# Reshaping a minibinder against a bacterial HIT domain protein

The starting design was a 92-residue minibinder that met its target, a bacterial HIT domain-containing protein, with both helices and a strand. All structures and binding effects described here were computed, and none was measured.

Target sequence: MAIIYETANFIVESHEKPEIDRLDWWHIKISPKENFKDRFHLSPKLAIELMRLTIIAWKAMIAWLWKNWIKIWRINFQDNWNWNPELHIHLYWRAIDAKYQKFWNPVIPWNKAEYNTLNEEDLKEIRIEIEKLFKKEKFKNSEWWL

Starting binder: SDEEALAIGRLIAGLYLLYSDIESAHVEVYADGRYVEEDFDSDDEALEAVQRRLRQLKGEDIDDDLSEDELLEAAAELFANVKNFQINIYPD

Folding the sequences together gives this model.
Amino acid sequence: MAIIYETANFIVESHEKPEIDRLDWWHIKISPKENFKDRFHLSPKLAIELMRLTIIAWKAMIAWLWKNWIKIWRINFQDNWNWNPELHIHLYWRAIDAKYQKFWNPVIPWNKAEYNTLNEEDLKEIRIEIEKLFKKEKFKNSEWWL
Amino acid sequence: SDEEALAIGRLIAGLYLLYSDIESAHVEVYADGRYVEEDFDSDDEALEAVQRRLRQLKGEDIDDDLSEDELLEAAAELFANVKNFQINIYPD
Repeated sequence: MAIIYETANFIVESHEKPEIDRLDWWHIKISPKENFKDRFHLSPKLAIELMRLTIIAWKAMIAWLWKNWIKIWRINFQDNWNWNPELHIHLYWRAIDAKYQKFWNPVIPWNKAEYNTLNEEDLKEIRIEIEKLFKKEKFKNSEWWL
Repeated sequence: SDEEALAIGRLIAGLYLLYSDIESAHVEVYADGRYVEEDFDSDDEALEAVQRRLRQLKGEDIDDDLSEDELLEAAAELFANVKNFQINIYPD
């Protein structure tokens, strides 16, 4: 797992075994640092932080994909509680001309394909965009420090 | 309930649109084998949809002058009660 960005309470990371190939573009996971069984155990303040971080990560990834001239036609927000008791959020971006998984098919977790993960440039540039957007949000919302 | 889960999913989708730079989009929400679609043509439609869903889920008269941050805070407890769902956003 490669860490893209970290807050006091959450980690944004790429998978070692992504469910979407890098050439079809992007699978990112957001996880709380504290082990929660599910979303039901988040405080309202942590739920707000998770939502804001998810939006920031989403915007940062669109910005990087835009710089790579990749048009994103689908964005999935998904809570994958089903086989991991730990709370985590998956973000999937799907290219219209995807090679391995068609954009109109659901993402299939734990498939046997060995998809390529994000490279070092992807991780660095997304982090830069997250930091830029996060700074703007803190300027607008001085109470957000978690 | 399944109906409550769908309403929460639609609320979350509306909040994503309100906080994003996306002014219009088609949204799909799946919860526990059920499916709904919504189109949002403007920020005003997303705001109205969020306010409607909050009133539906909390059973109270939500103030129509709430800011985006106040809407998120009012919704925050509902986020903690959400089970599994999937939201797909298709910006225009």

The binder's first and third helices lay against a largely nonpolar helical face of the target, including I48, M51, I55 and W58. Its third strand paired with the target's strand at I75 and F77, and the preceding loop touched target R39 and F40. Salt bridges joined binder D21 to target K59 and binder D69 to target R52. Every replacement below was made in the binder, starting from the best design so far.

## The first helix

Round 1 made Y19→S in the first helix, and predicted affinity rose. Serine kept the tyrosine's packing against target I55 and its backbone hydrogen bond to target K59, while binder E73 lost contact with target I48. The ring was apparently dispensable, though these contacts do not explain the gain. S19 was carried forward.

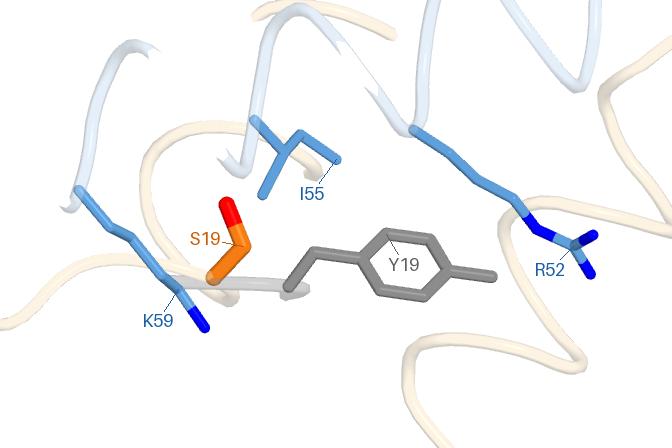
Y19→S beside target R52, I55 and K59, with the old side chain in gray, the new one in orange and target residues in blue. Only one of the repeated predictions is pictured each time, with dashes for its possible hydrogen bonds; the text follows the consensus of the predictions, so the two can differ.

## The paired strand and the third helix

With F85→L in the third strand, round 2 improved predicted binding. Phenylalanine had packed on target R39 and hydrogen-bonded through its backbone to target D79. Leucine kept the backbone pairing with D79 but gave up the other contacts. A smaller nonpolar side chain may fit more easily here, and L85 was kept.

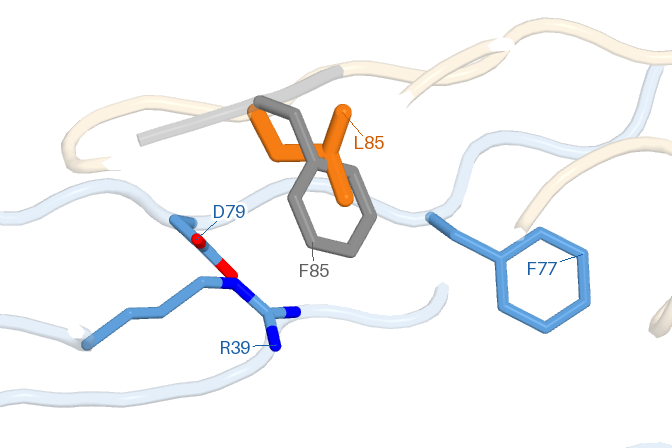
F85→L with target R39, F77 and D79.

Round 3 tried N84→S at the start of that strand and gave a large predicted loss. Asparagine had only grazed target D79 and N82, yet the serine variant could not be placed reliably on the target. Such faint contacts explain little; asparagine may instead support the backbone shape leading into the strand.

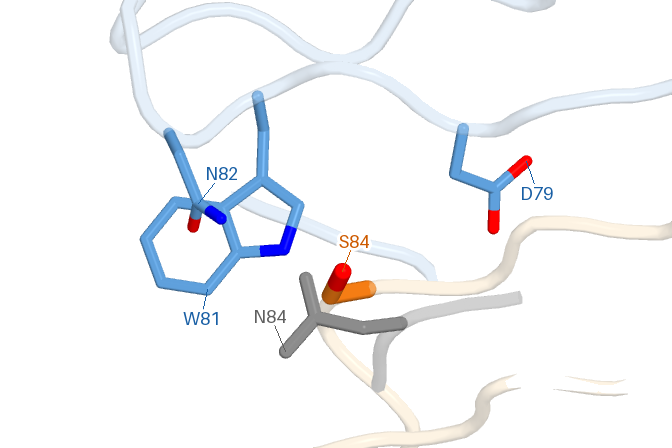
N84→S, laid onto the earlier pose, near target D79, W81 and N82.

In round 4, Q86→D in the same strand sharply lowered predicted affinity. Aspartate retained glutamine's packing on target Q78 and added a hydrogen bond to target N76. Elsewhere, binder D69 gained a salt bridge to target R52, and binder Y16 lost target T54. The added polar contacts leave so large a loss unexplained, and Q86 stayed.

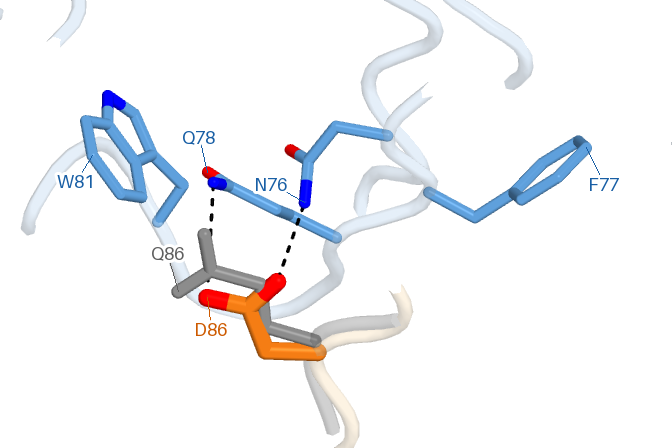
Q86→D with target N76, F77, Q78 and W81.

L72→N, in the third helix, was expected to reduce affinity greatly in round 5. Leucine had rested on target M51 and R52, whereas asparagine left no dependable binding arrangement. A polar amide is probably a poor partner for methionine and the hydrocarbon stem of arginine.

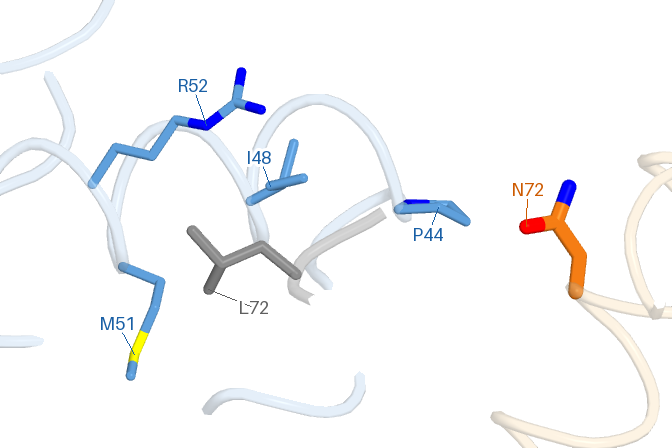
L72→N, laid onto the earlier pose, among target P44, I48, M51 and R52.

Round 6 introduced L85→Q, and predicted binding was reduced. Glutamine kept the pairing with target D79 and recovered the contacts phenylalanine had made with target R39 and D79. Salt bridges formed to target K59 and R52, while binder Y16 lost target T54. Since leucine outperformed both residues that reached R39, its compact, nonpolar shape seemed to matter more than that contact.

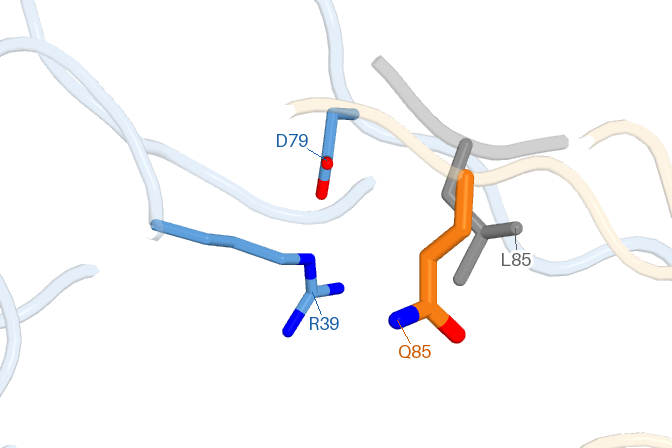
L85→Q beside target R39 and D79.

## The third helix and the adjoining loop

Round 7 combined A80→I near the end of the third helix, K83→P in the loop and Q86→D in the strand, for a predicted gain. Like alanine, I80 only brushed target R39, F40, L42 and A47. P83 kept lysine's packing on target F40 but not on D38, and D86 again hydrogen-bonded to target N76. Nearby, binder V82 gained a backbone hydrogen bond to target R39.

Proline may have steadied the loop, but no single replacement could be credited. All three were kept, including the aspartate that had fared badly alone, whose effect may depend on its neighbors.

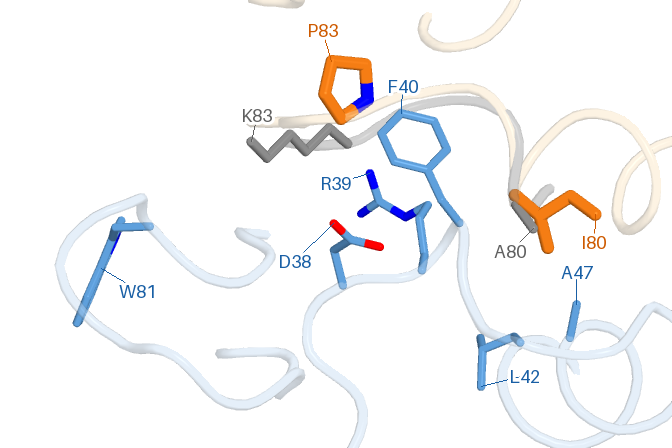
K83→P and A80→I with target D38, R39, F40, L42, A47 and W81.

Predicted affinity fell when round 8 paired I80→K with P83→G. Lysine engaged more closely than isoleucine, packing on target L42 and A47 and hydrogen-bonding to the backbone of target F40 and L42. Glycine traded proline's packing on F40 for a backbone hydrogen bond to target W81. A looser loop or a charge beside nonpolar residues could have outweighed the new bonds; the round did not separate them.

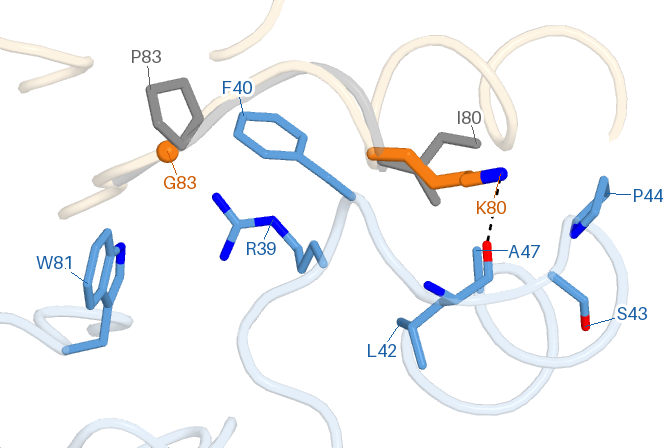
I80→K and P83→G with target R39, F40, L42, S43, P44, A47 and W81.

A76→P in round 9 brought a large predicted loss. Both residues packed on target A47, I48 and M51, so the contacts did not account for it. Proline lacks the backbone amide hydrogen that a helix needs, and it probably strained the third helix.

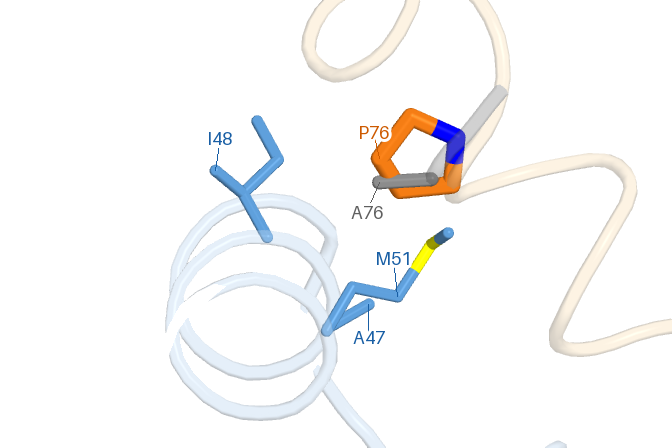
A76→P against target A47, I48 and M51.

Round 10 joined I80→Y and N81→F in the third helix with I89→T in the strand, and predicted binding was greatly reduced. Binder I80 and N81 had been marginal contacts near target F40, but binder I89 had packed on target W58 and paired with target I75. No trustworthy placement emerged for the variant. Crowding by the rings, poorer packing by polar threonine, or both could have been responsible.

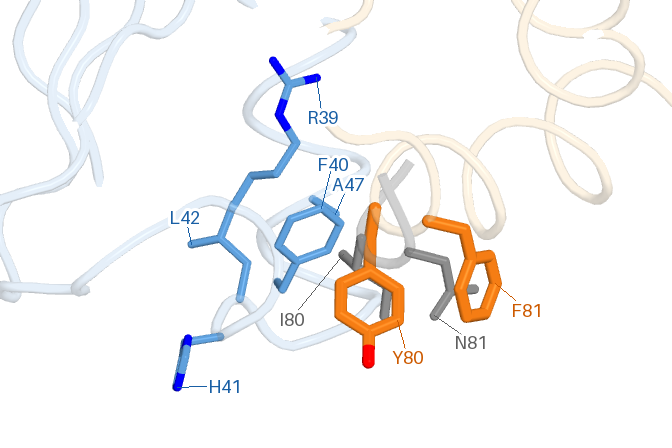
I80→Y and N81→F near target R39, F40, H41, L42 and A47.

## The aromatic contacts

In round 11, Y16→F in the first helix and F79→W in the third were together expected to enhance affinity. Binder F16 kept tyrosine's packing on target T54, I55, W58 and F77, a mostly nonpolar patch that may have little use for a hydroxyl. Binder W79 preserved phenylalanine's contacts with target R39, L50, M51 and F77 and extended to target D79 and I89. It also hydrogen-bonded to D79 and, through the backbone, to R39.

The larger indole plausibly filled the pocket better while offering a hydrogen-bond donor, although neither replacement was tested alone. Both were carried forward.

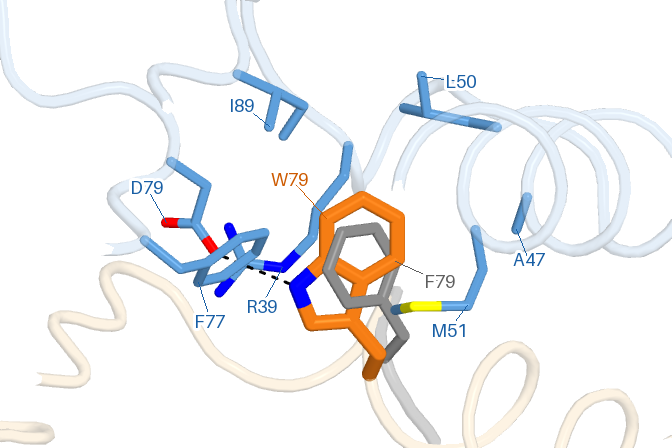
F79→W among target R39, A47, L50, M51, F77, D79 and I89.

Round 12 restored two starting residues, F16→Y and P83→K, at a predicted loss. Tyrosine held target I55 and F77 but lost T54 and W58. Lysine still packed on target F40 but exchanged the backbone bond to target R39 for one to W81. Binder W79 and L85 also lost target F77. This supported F16 and P83 as a pair, without showing which mattered more.

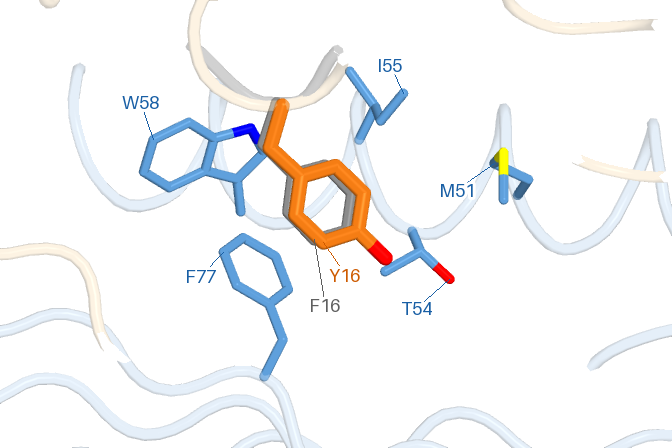
F16→Y with target M51, T54, I55, W58 and F77.

Y90→F, toward the end of the strand, left predicted binding essentially unchanged in round 13. Either ring packed on target W73 and R74, suggesting that the hydroxyl contributed little. Y90 remained.

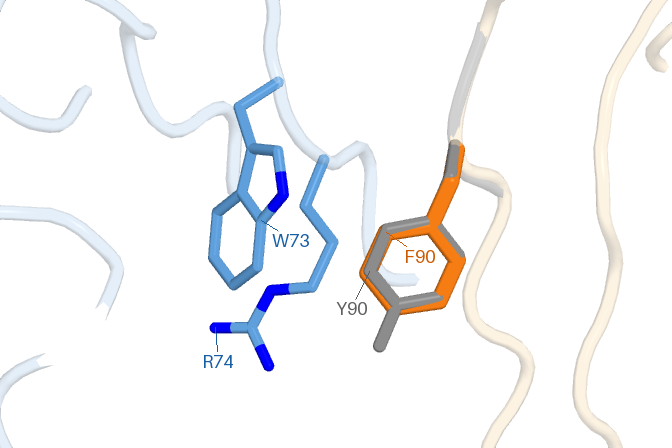
Y90→F against target W73 and R74.

## Along the strand and the helical face

Predicted affinity fell with L85→A in round 14. In the best design so far, leucine packed on target F77 and made backbone bonds to target D79; alanine scarcely reached either. Binder W79 also lost its packing on F77 and its hydrogen bond to D79. Alongside the phenylalanine and glutamine results, this pointed to a medium-sized nonpolar residue at position 85.

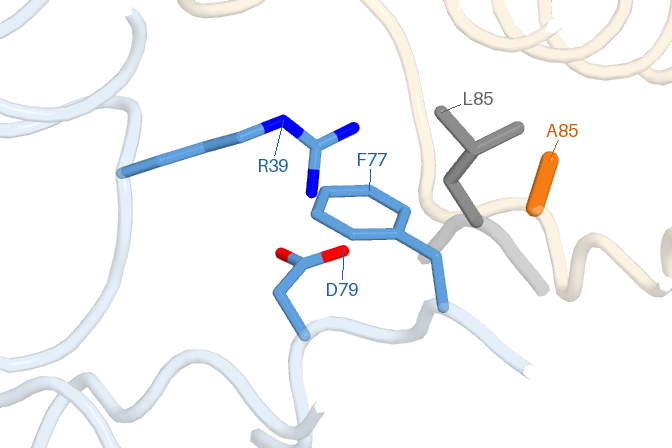
L85→A with target R39, F77 and D79.

Round 15 tested L72→P, and predicted binding was severely reduced. Leucine had covered target M51, R52 and I55, and with proline the binder's placement became uncertain. As with asparagine, the leucine's nonpolar packing was probably missed, and proline may also have distorted the helix.

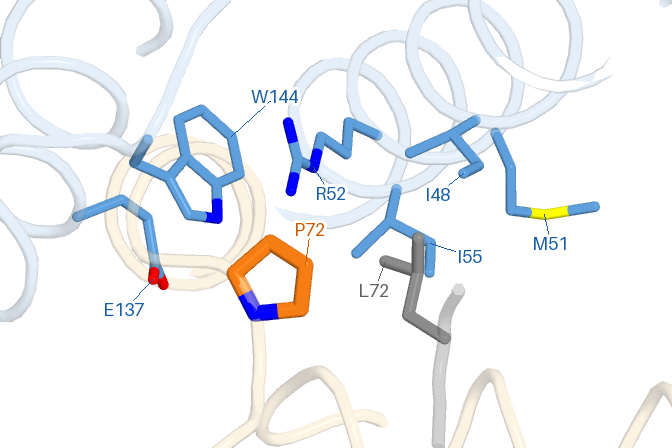
L72→P, laid onto the earlier pose, near target I48, M51, R52, I55, E137 and W144.

Round 16 combined E77→F and N81→I in the third helix with Y90→L in the strand, and predicted affinity fell steeply. Binder E77 had grazed target P44 and I48, but phenylalanine found no stable contact. I81, like asparagine, only skimmed target F40. L90 kept target W73 but lost R74, and the salt bridge from binder D69 to target R52 disappeared. The added nonpolar bulk seemed to find nothing to bury against, though the loss could not be assigned to one replacement.

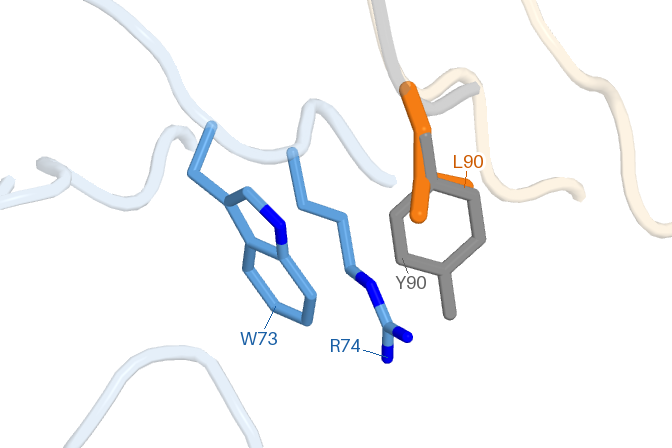
Y90→L beside target W73 and R74.

## What this target wants from a binder

The best design overall came from round 11 and carried Y16→F, Y19→S, F79→W, A80→I, K83→P, F85→L and Q86→D. Its interface was modelled with confidence, and its predicted binding was greatly improved over the start.

Final binder: SDEEALAIGRLIAGLFLLSSDIESAHVEVYADGRYVEEDFDSDDEALEAVQRRLRQLKGEDIDDDLSEDELLEAAAELWINVPNLDINIYPD

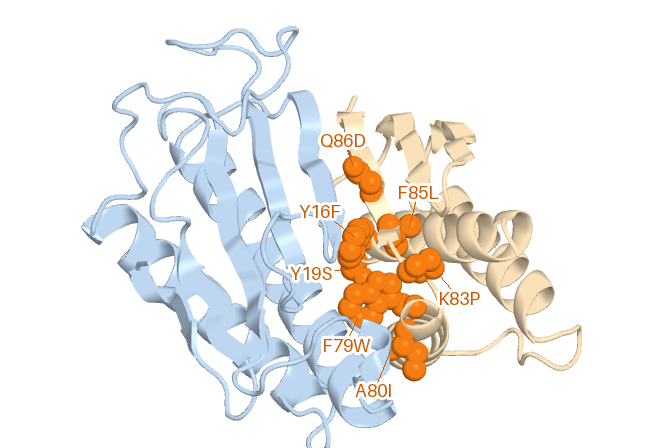
The final complex, with the target in pale blue, the binder in pale orange and side chains that differ from the start as orange spheres.

The predictions favored nonpolar cover for the target's helical face: binder L72 on target M51, R52 and I55, with A76 beside it in an unbroken helix. They favored binder F16 against target W58 and F77, together with binder W79 in the pocket reaching target D79. Position 19 needed no more than serine.

Along the strand, the favored design paired its backbone with target I75, F77 and D79. It used a medium nonpolar residue at binder position 85, isoleucine at 89 against target W58, and an aromatic ring at 90 against target W73 and R74. Asparagine was preferred to serine at binder position 84, while I80, P83 and D86 were supported only as a group.

The predictions argued against proline at binder positions 72 and 76, polar amides at 72 and 85, and the combinations that put bulky nonpolar residues at the lightly touching positions 77, 80 and 81 while altering the strand. Added hydrogen bonds or salt bridges were not, by themselves, a reliable sign of higher predicted affinity.